User: The target is a PAS/PAC sensor hybrid histidine kinase from Caballeronia temeraria: MPVSATILERVVAKASNPATILVVDDEEAIRLLLSEVLTEAGYRVLEAPDASGALTVVVSNARLDLLITDIGLPGGMDGHRLAALARQMREDLAIVLISGHGEIARDQQSGHDMHLLRKPFLMEELTSTVSHLLSGAV

The starting design is a 67-residue minibinder: SLADLIRRYRAIAKRKGIPYIDFLNFAFYSLTAIREEVEAEGYGDLPEEVVERRQRKKLTEFIEAAQ

Where do they meet?

Expert: The target offers a hydrophobic patch, formed by helical A29, I30, L32, L33 and V37 together with the K119 to L122 loop and M123. Its acidic E27, E36, E40 and E124 border the patch. The binder lays helix 2 across this site, with helix 1 alongside. All structures and outcomes here are computed, so each verdict comes from a prediction rather than an assay.

User: Taking the starting design as the baseline, is the binder edit L24A/F28R/E36N likely to be harmful to binding?

Expert: Yes, it is predicted to be very harmful. In the baseline, binder F28 nestles among target I30, K119, P120, F121 and M123, binder L24 rests on target V37, and binder E36 grazes target H101. The variant cannot be placed reliably, so its contacts are unknown. Putting a charge into a largely hydrophobic site is a plausible cause, but the round does not separate the edits.

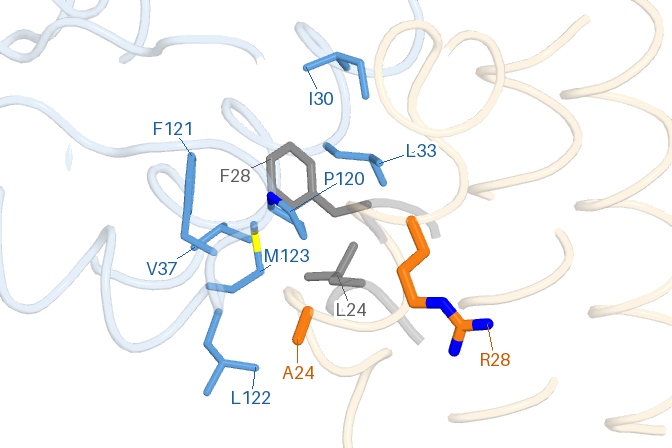
F28R and L24A are overlaid on the earlier pose near target I30, V37, F121 and M123, with old side chains gray, new ones orange and target residues blue. These views use one predicted model apiece and draw its polar contacts as dashes; the text goes by what most predictions agree on, which may be fewer bonds.

User: Does L2R represent an improvement in binding to the target?

Expert: No, a large predicted regression. Binder L2, in helix 1, lies against target A29. The arginine instead meets target L32 and forms a salt bridge with target E47. Its neighbours rearrange too: binder I6 trades target L33 for E36, while binder L5 and Y9 reach target L32 and L33, respectively. This suggests that helix 1 shifts, at a cost the new salt bridge does not repay.

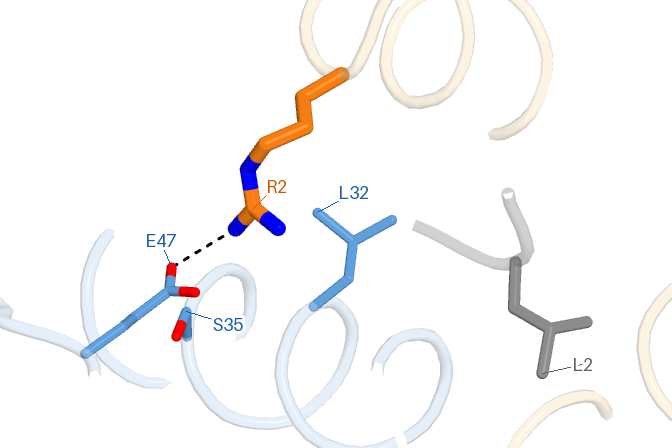
L2R is shown near target L32, S35 and E47, with the old binder overlaid on the new pose.

User: Does E36T weaken binding?

Expert: No, predicted binding looks unaffected, and the baseline stays. The threonine, in helix 2, settles against target H101, which the glutamate only brushes. Binder A3 and I6 pick up target E28 and A29, while binder Q55 loses its hydrogen bond to target E27. These changes may cancel or simply matter little.

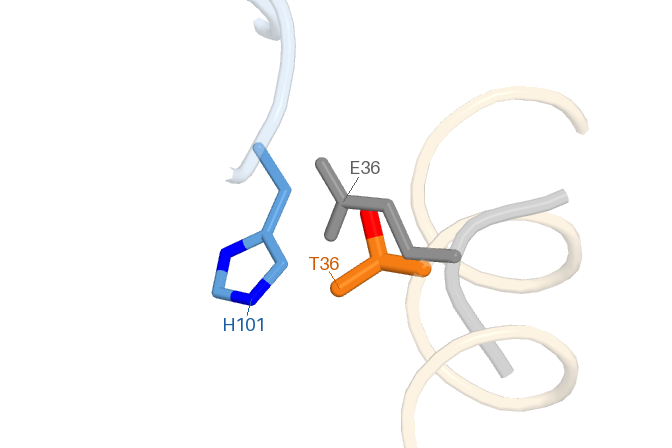
E36T is shown beside target H101.

User: Predict the outcome of R10Y/A27Q/R35T on complex formation.

Expert: Complex formation is predicted to be strongly disfavoured, and no dependable arrangement emerges. The edits remove the charges that pair binder R10 with target E36 and E40, and binder R35 with target E27. They also put a longer, polar side chain where binder A27 fits against target L33. Lost charge pairing and crowding could both contribute.

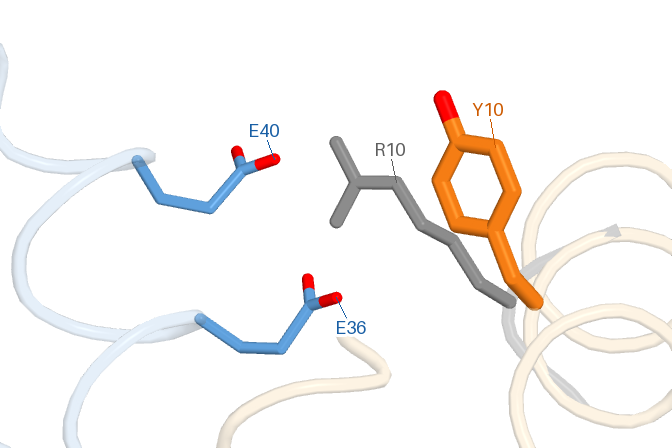
R10Y is overlaid on the earlier pose beside target E36 and E40.

User: Is N25G/F28D/Y29L an improvement or a regression over the baseline?

Expert: A large predicted regression. Binder N25 normally hydrogen-bonds to target E124 and the M123 backbone, while the rings of binder F28 and Y29 cover the target loop around P120 and F121. The variant has no trustworthy placement. Glycine lacks the amide and may loosen helix 2, aspartate suits a nonpolar surface poorly, and leucine offers no ring, so any of them could be responsible.

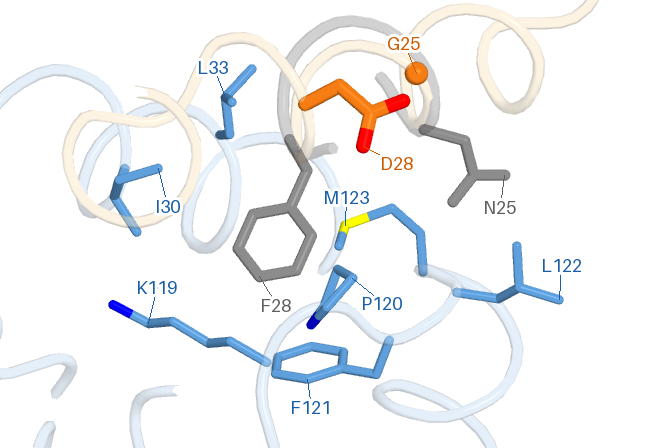
F28D and N25G are overlaid on the earlier pose near target I30, L33 and K119 through M123.

User: Is L31F/E36R likely to be harmful to binding?

Expert: No, it is predicted to be beneficial, and it becomes the baseline. Binder F31 keeps the leucine's contacts with target A29 and I30 and extends to L33. Binder R36 leans on target H101, and binder Y20 and L24 now touch target E36, Y20 with a hydrogen bond. The larger ring may fill the patch more fully, and arginine may suit an acidic target better than glutamate, though neither edit is tested alone.

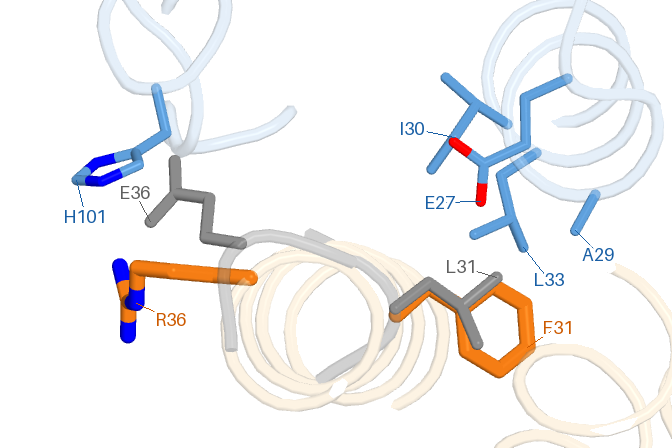
L31F and E36R are shown with target A29, I30, L33 and H101.

User: Does A3I/R10Q represent an improvement on that baseline?

Expert: No, a large computed regression. In helix 1, binder I3 contacts target E28 and L32, where alanine only skims L32. Binder Q10, however, makes no lasting contact, giving up the salt bridges to target E36 and E40. Binder R7 pairs with target E36 instead, while binder Y20, N25 and Q55 each lose a contact. Losing R10 may outweigh the added packing, but I3 could share the blame.

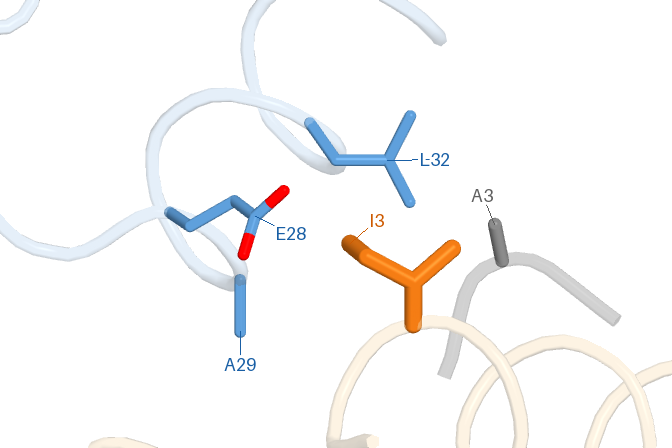
A3I is shown with target E28, A29 and L32.

User: Does L24M/N25S weaken binding?

Expert: Yes, sharply, according to the prediction. Binder M24 keeps target V37 but trades target E36 for L33. Binder S25 still bonds to the target M123 backbone, yet loses L122 and the hydrogen bond to E124. Elsewhere, binder A27 leaves target L33 and binder R10 loses target E40. Serine may be too short for this position, and methionine may displace its neighbours.

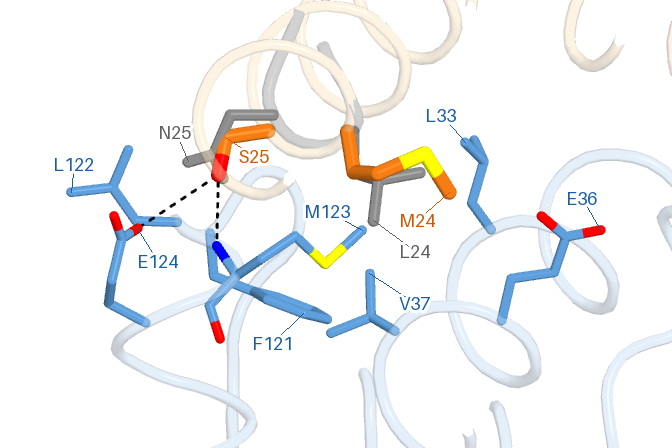
L24M and N25S are shown with target L33, E36, V37 and F121 through E124.

User: What is the predicted effect of I6M on complex formation?

Expert: It is predicted to leave complex formation about the same, so it is not carried forward. Binder I6 touches target L33, and the more flexible methionine also reaches target L32 and E36. This helix 1 position seems to accept either hydrophobic residue, with no evident return on the extra reach.

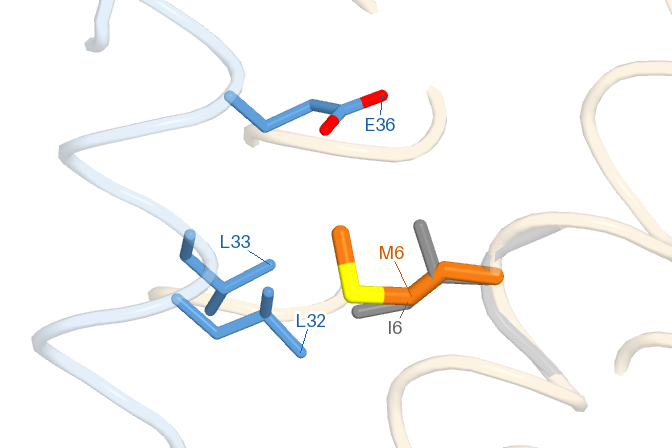
I6M is shown with target L32, L33 and E36.

User: Is N25S alone an improvement or a regression?

Expert: A large regression in predicted binding. Binder S25 still touches target M123, but loses L122 and the hydrogen bonds to E124 and the M123 backbone. Binder F28 also swaps target P120 for L34. The serine edit is therefore damaging without L24M, probably because asparagine's longer amide can donate and accept hydrogen bonds in a geometry that serine cannot match.

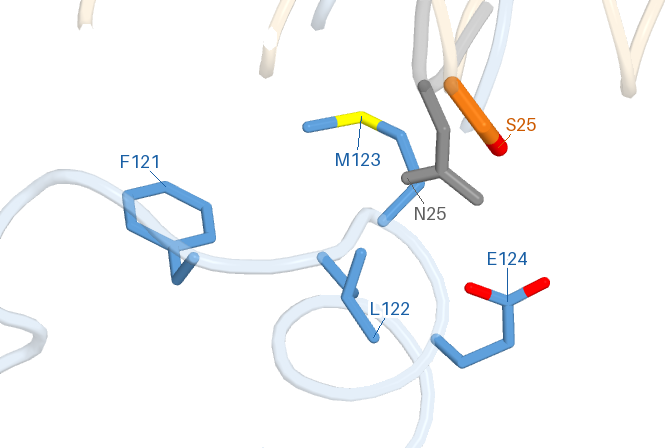
N25S is shown with target F121, L122, M123 and E124.

User: Is A3F/F28T likely to harm binding?

Expert: Yes, severe harm is predicted, with no reliable docked structure. Binder A3 hardly reaches target L32, whereas binder F28 spans target I30, L33, K119, P120, F121 and M123, a surface too wide for threonine. Every variant lacking F28 so far loses its placement, which suggests an anchoring role, although each carries other edits.

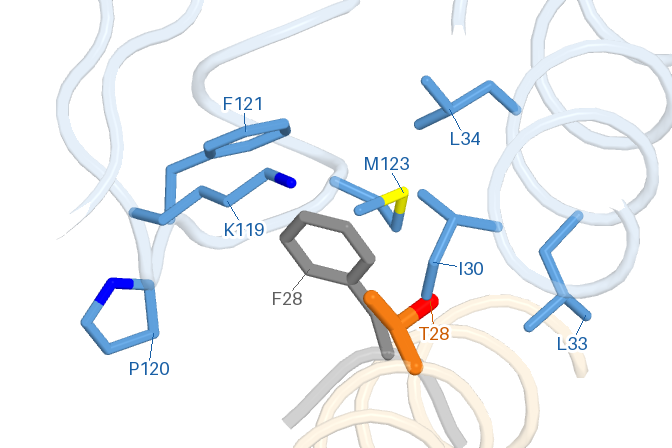
F28T is shown with target I30, L33, P120, F121 and M123.

User: Does R10Y/N25D improve binding to the target?

Expert: No, the model gives a large regression. Binder Y10 finds no stable partner in place of the salt bridges to target E36 and E40. Binder D25 keeps the bond to the target M123 backbone but loses L122 and E124. Aspartate is about the size of asparagine, but lacks its hydrogen-bond donor and may repel target E124. Both edits make the binder more negative opposite acidic residues.

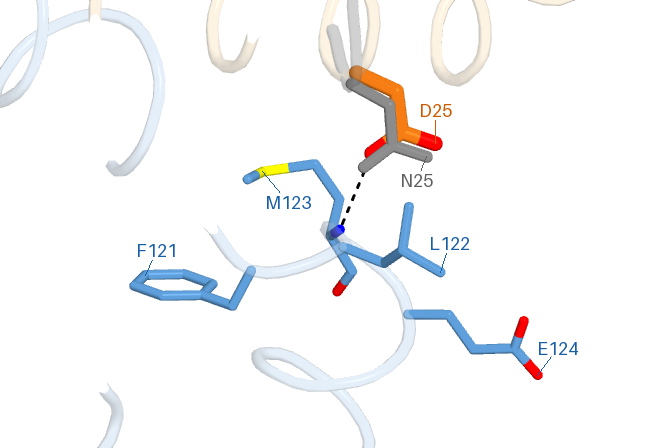
N25D is shown with target F121 through E124.

User: Does I21K weaken binding?

Expert: Yes, it is predicted to. Binder I21, in helix 2, rests against target M123 and E124, while lysine holds no consistent contact, even with that glutamate. A nearby opposite charge does not guarantee a salt bridge, and the branched hydrophobic side chain appears more useful here.

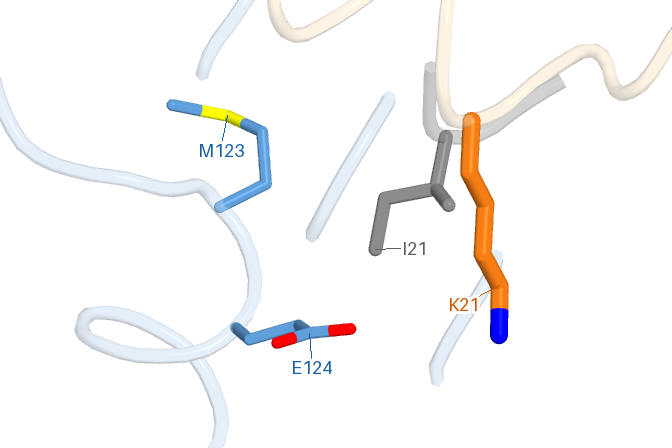
I21K is shown with target M123 and E124.

User: Predict how T32I affects complex formation.

Expert: Complex formation is predicted to be favoured, and T32I joins the baseline. Binder T32 touches target P120, while isoleucine covers both K119 and P120. Binder I6 also gains target E36. Replacing a hydroxyl with more hydrocarbon probably gives helix 2 a better fit to the proline ring and the nonpolar stem of the lysine.

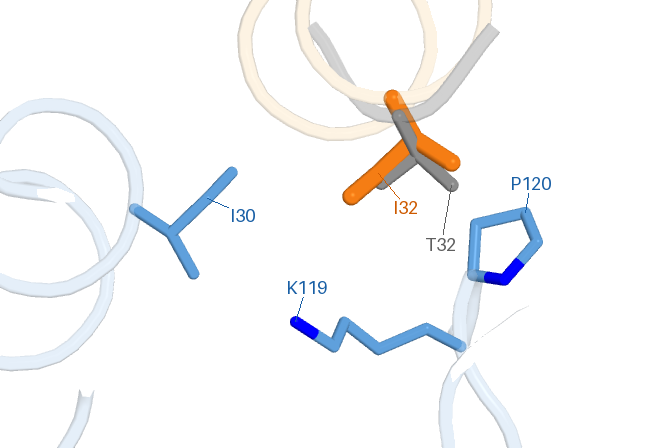
T32I is shown with target I30, K119 and P120.

User: Is F31L/R36E an improvement or a regression over this baseline?

Expert: A predicted regression. Here binder F31 contacts target A29 and L33, whereas leucine contacts A29 and I30. Binder R36 hydrogen-bonds to the target K119 backbone, whereas glutamate only rests on target H101. Undoing the earlier pair of edits suggests that it still helps alongside I32, though the shares of ring and arginine remain unresolved.

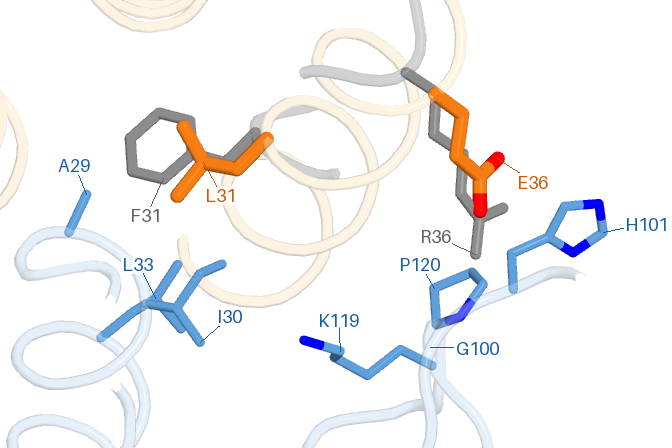
F31L and R36E are shown with target A29, I30, L33, H101 and K119.

User: Is A3V/Y20N/D22A likely to be harmful to binding?

Expert: No, it is predicted to help, and it becomes the baseline. Binder V3 touches target E28 in place of L32. Binder N20 hydrogen-bonds to target E40, replacing the tyrosine's bond to target E36 and its packing on both glutamates. Binder A22 makes no regular contact, but removes a negative charge near target E124. Binder Y29 gains a bond to the target L122 backbone, while binder R10 loses target E40 and binder F31 loses target L33. Reduced repulsion is a plausible benefit, but no edit is isolated.

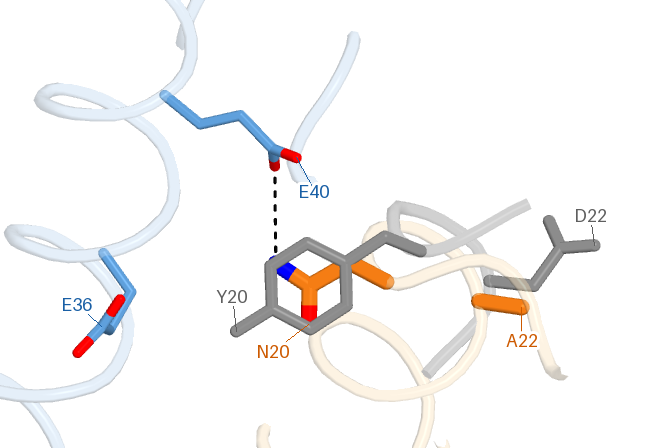
Y20N and D22A are shown with target E36 and E40.

User: Which design is best overall?

Expert: The one carrying A3V/Y20N/D22A/L31F/T32I/E36R, which has a confidently modelled interface and is predicted to bind far better than the start: SLVDLIRRYRAIAKRKGIPNIAFLNFAFYSFIAIRREVEAEGYGDLPEEVVERRQRKKLTEFIEAAQ

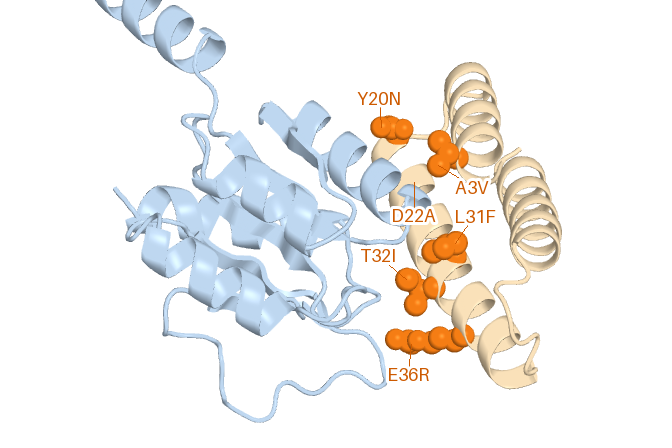
The final complex shows the target in pale blue and the binder in pale orange, with side chains that differ from the start as orange spheres.

User: What does this target want from a binder?

Expert: The predictions favour a hydrophobic face on helix 2. Aromatic binder F28 bridges the target's helix and loop, flanked by Y29 on target P120 to L122 and F31 on target A29 and I30. Single edits support isoleucine at binder positions 21 and 32, and asparagine at 25 for hydrogen bonds to target M123 and E124. Binder L24 and small A27 complete the face, while position 6 accepts isoleucine or methionine.

Around that core, they favour binder R10 facing target E36, R35 facing target E27, R36 by target H101 and K119, and neutral residues at binder 20 and 22. These preferences, like those for the rings, rest on combined edits.

They argue against small or charged replacements for binder F28, serine or aspartate at 25, and removing the interface arginines. Positive charge also needs the right location, since predicted binding falls when it replaces hydrophobic packing at binder L2 or I21.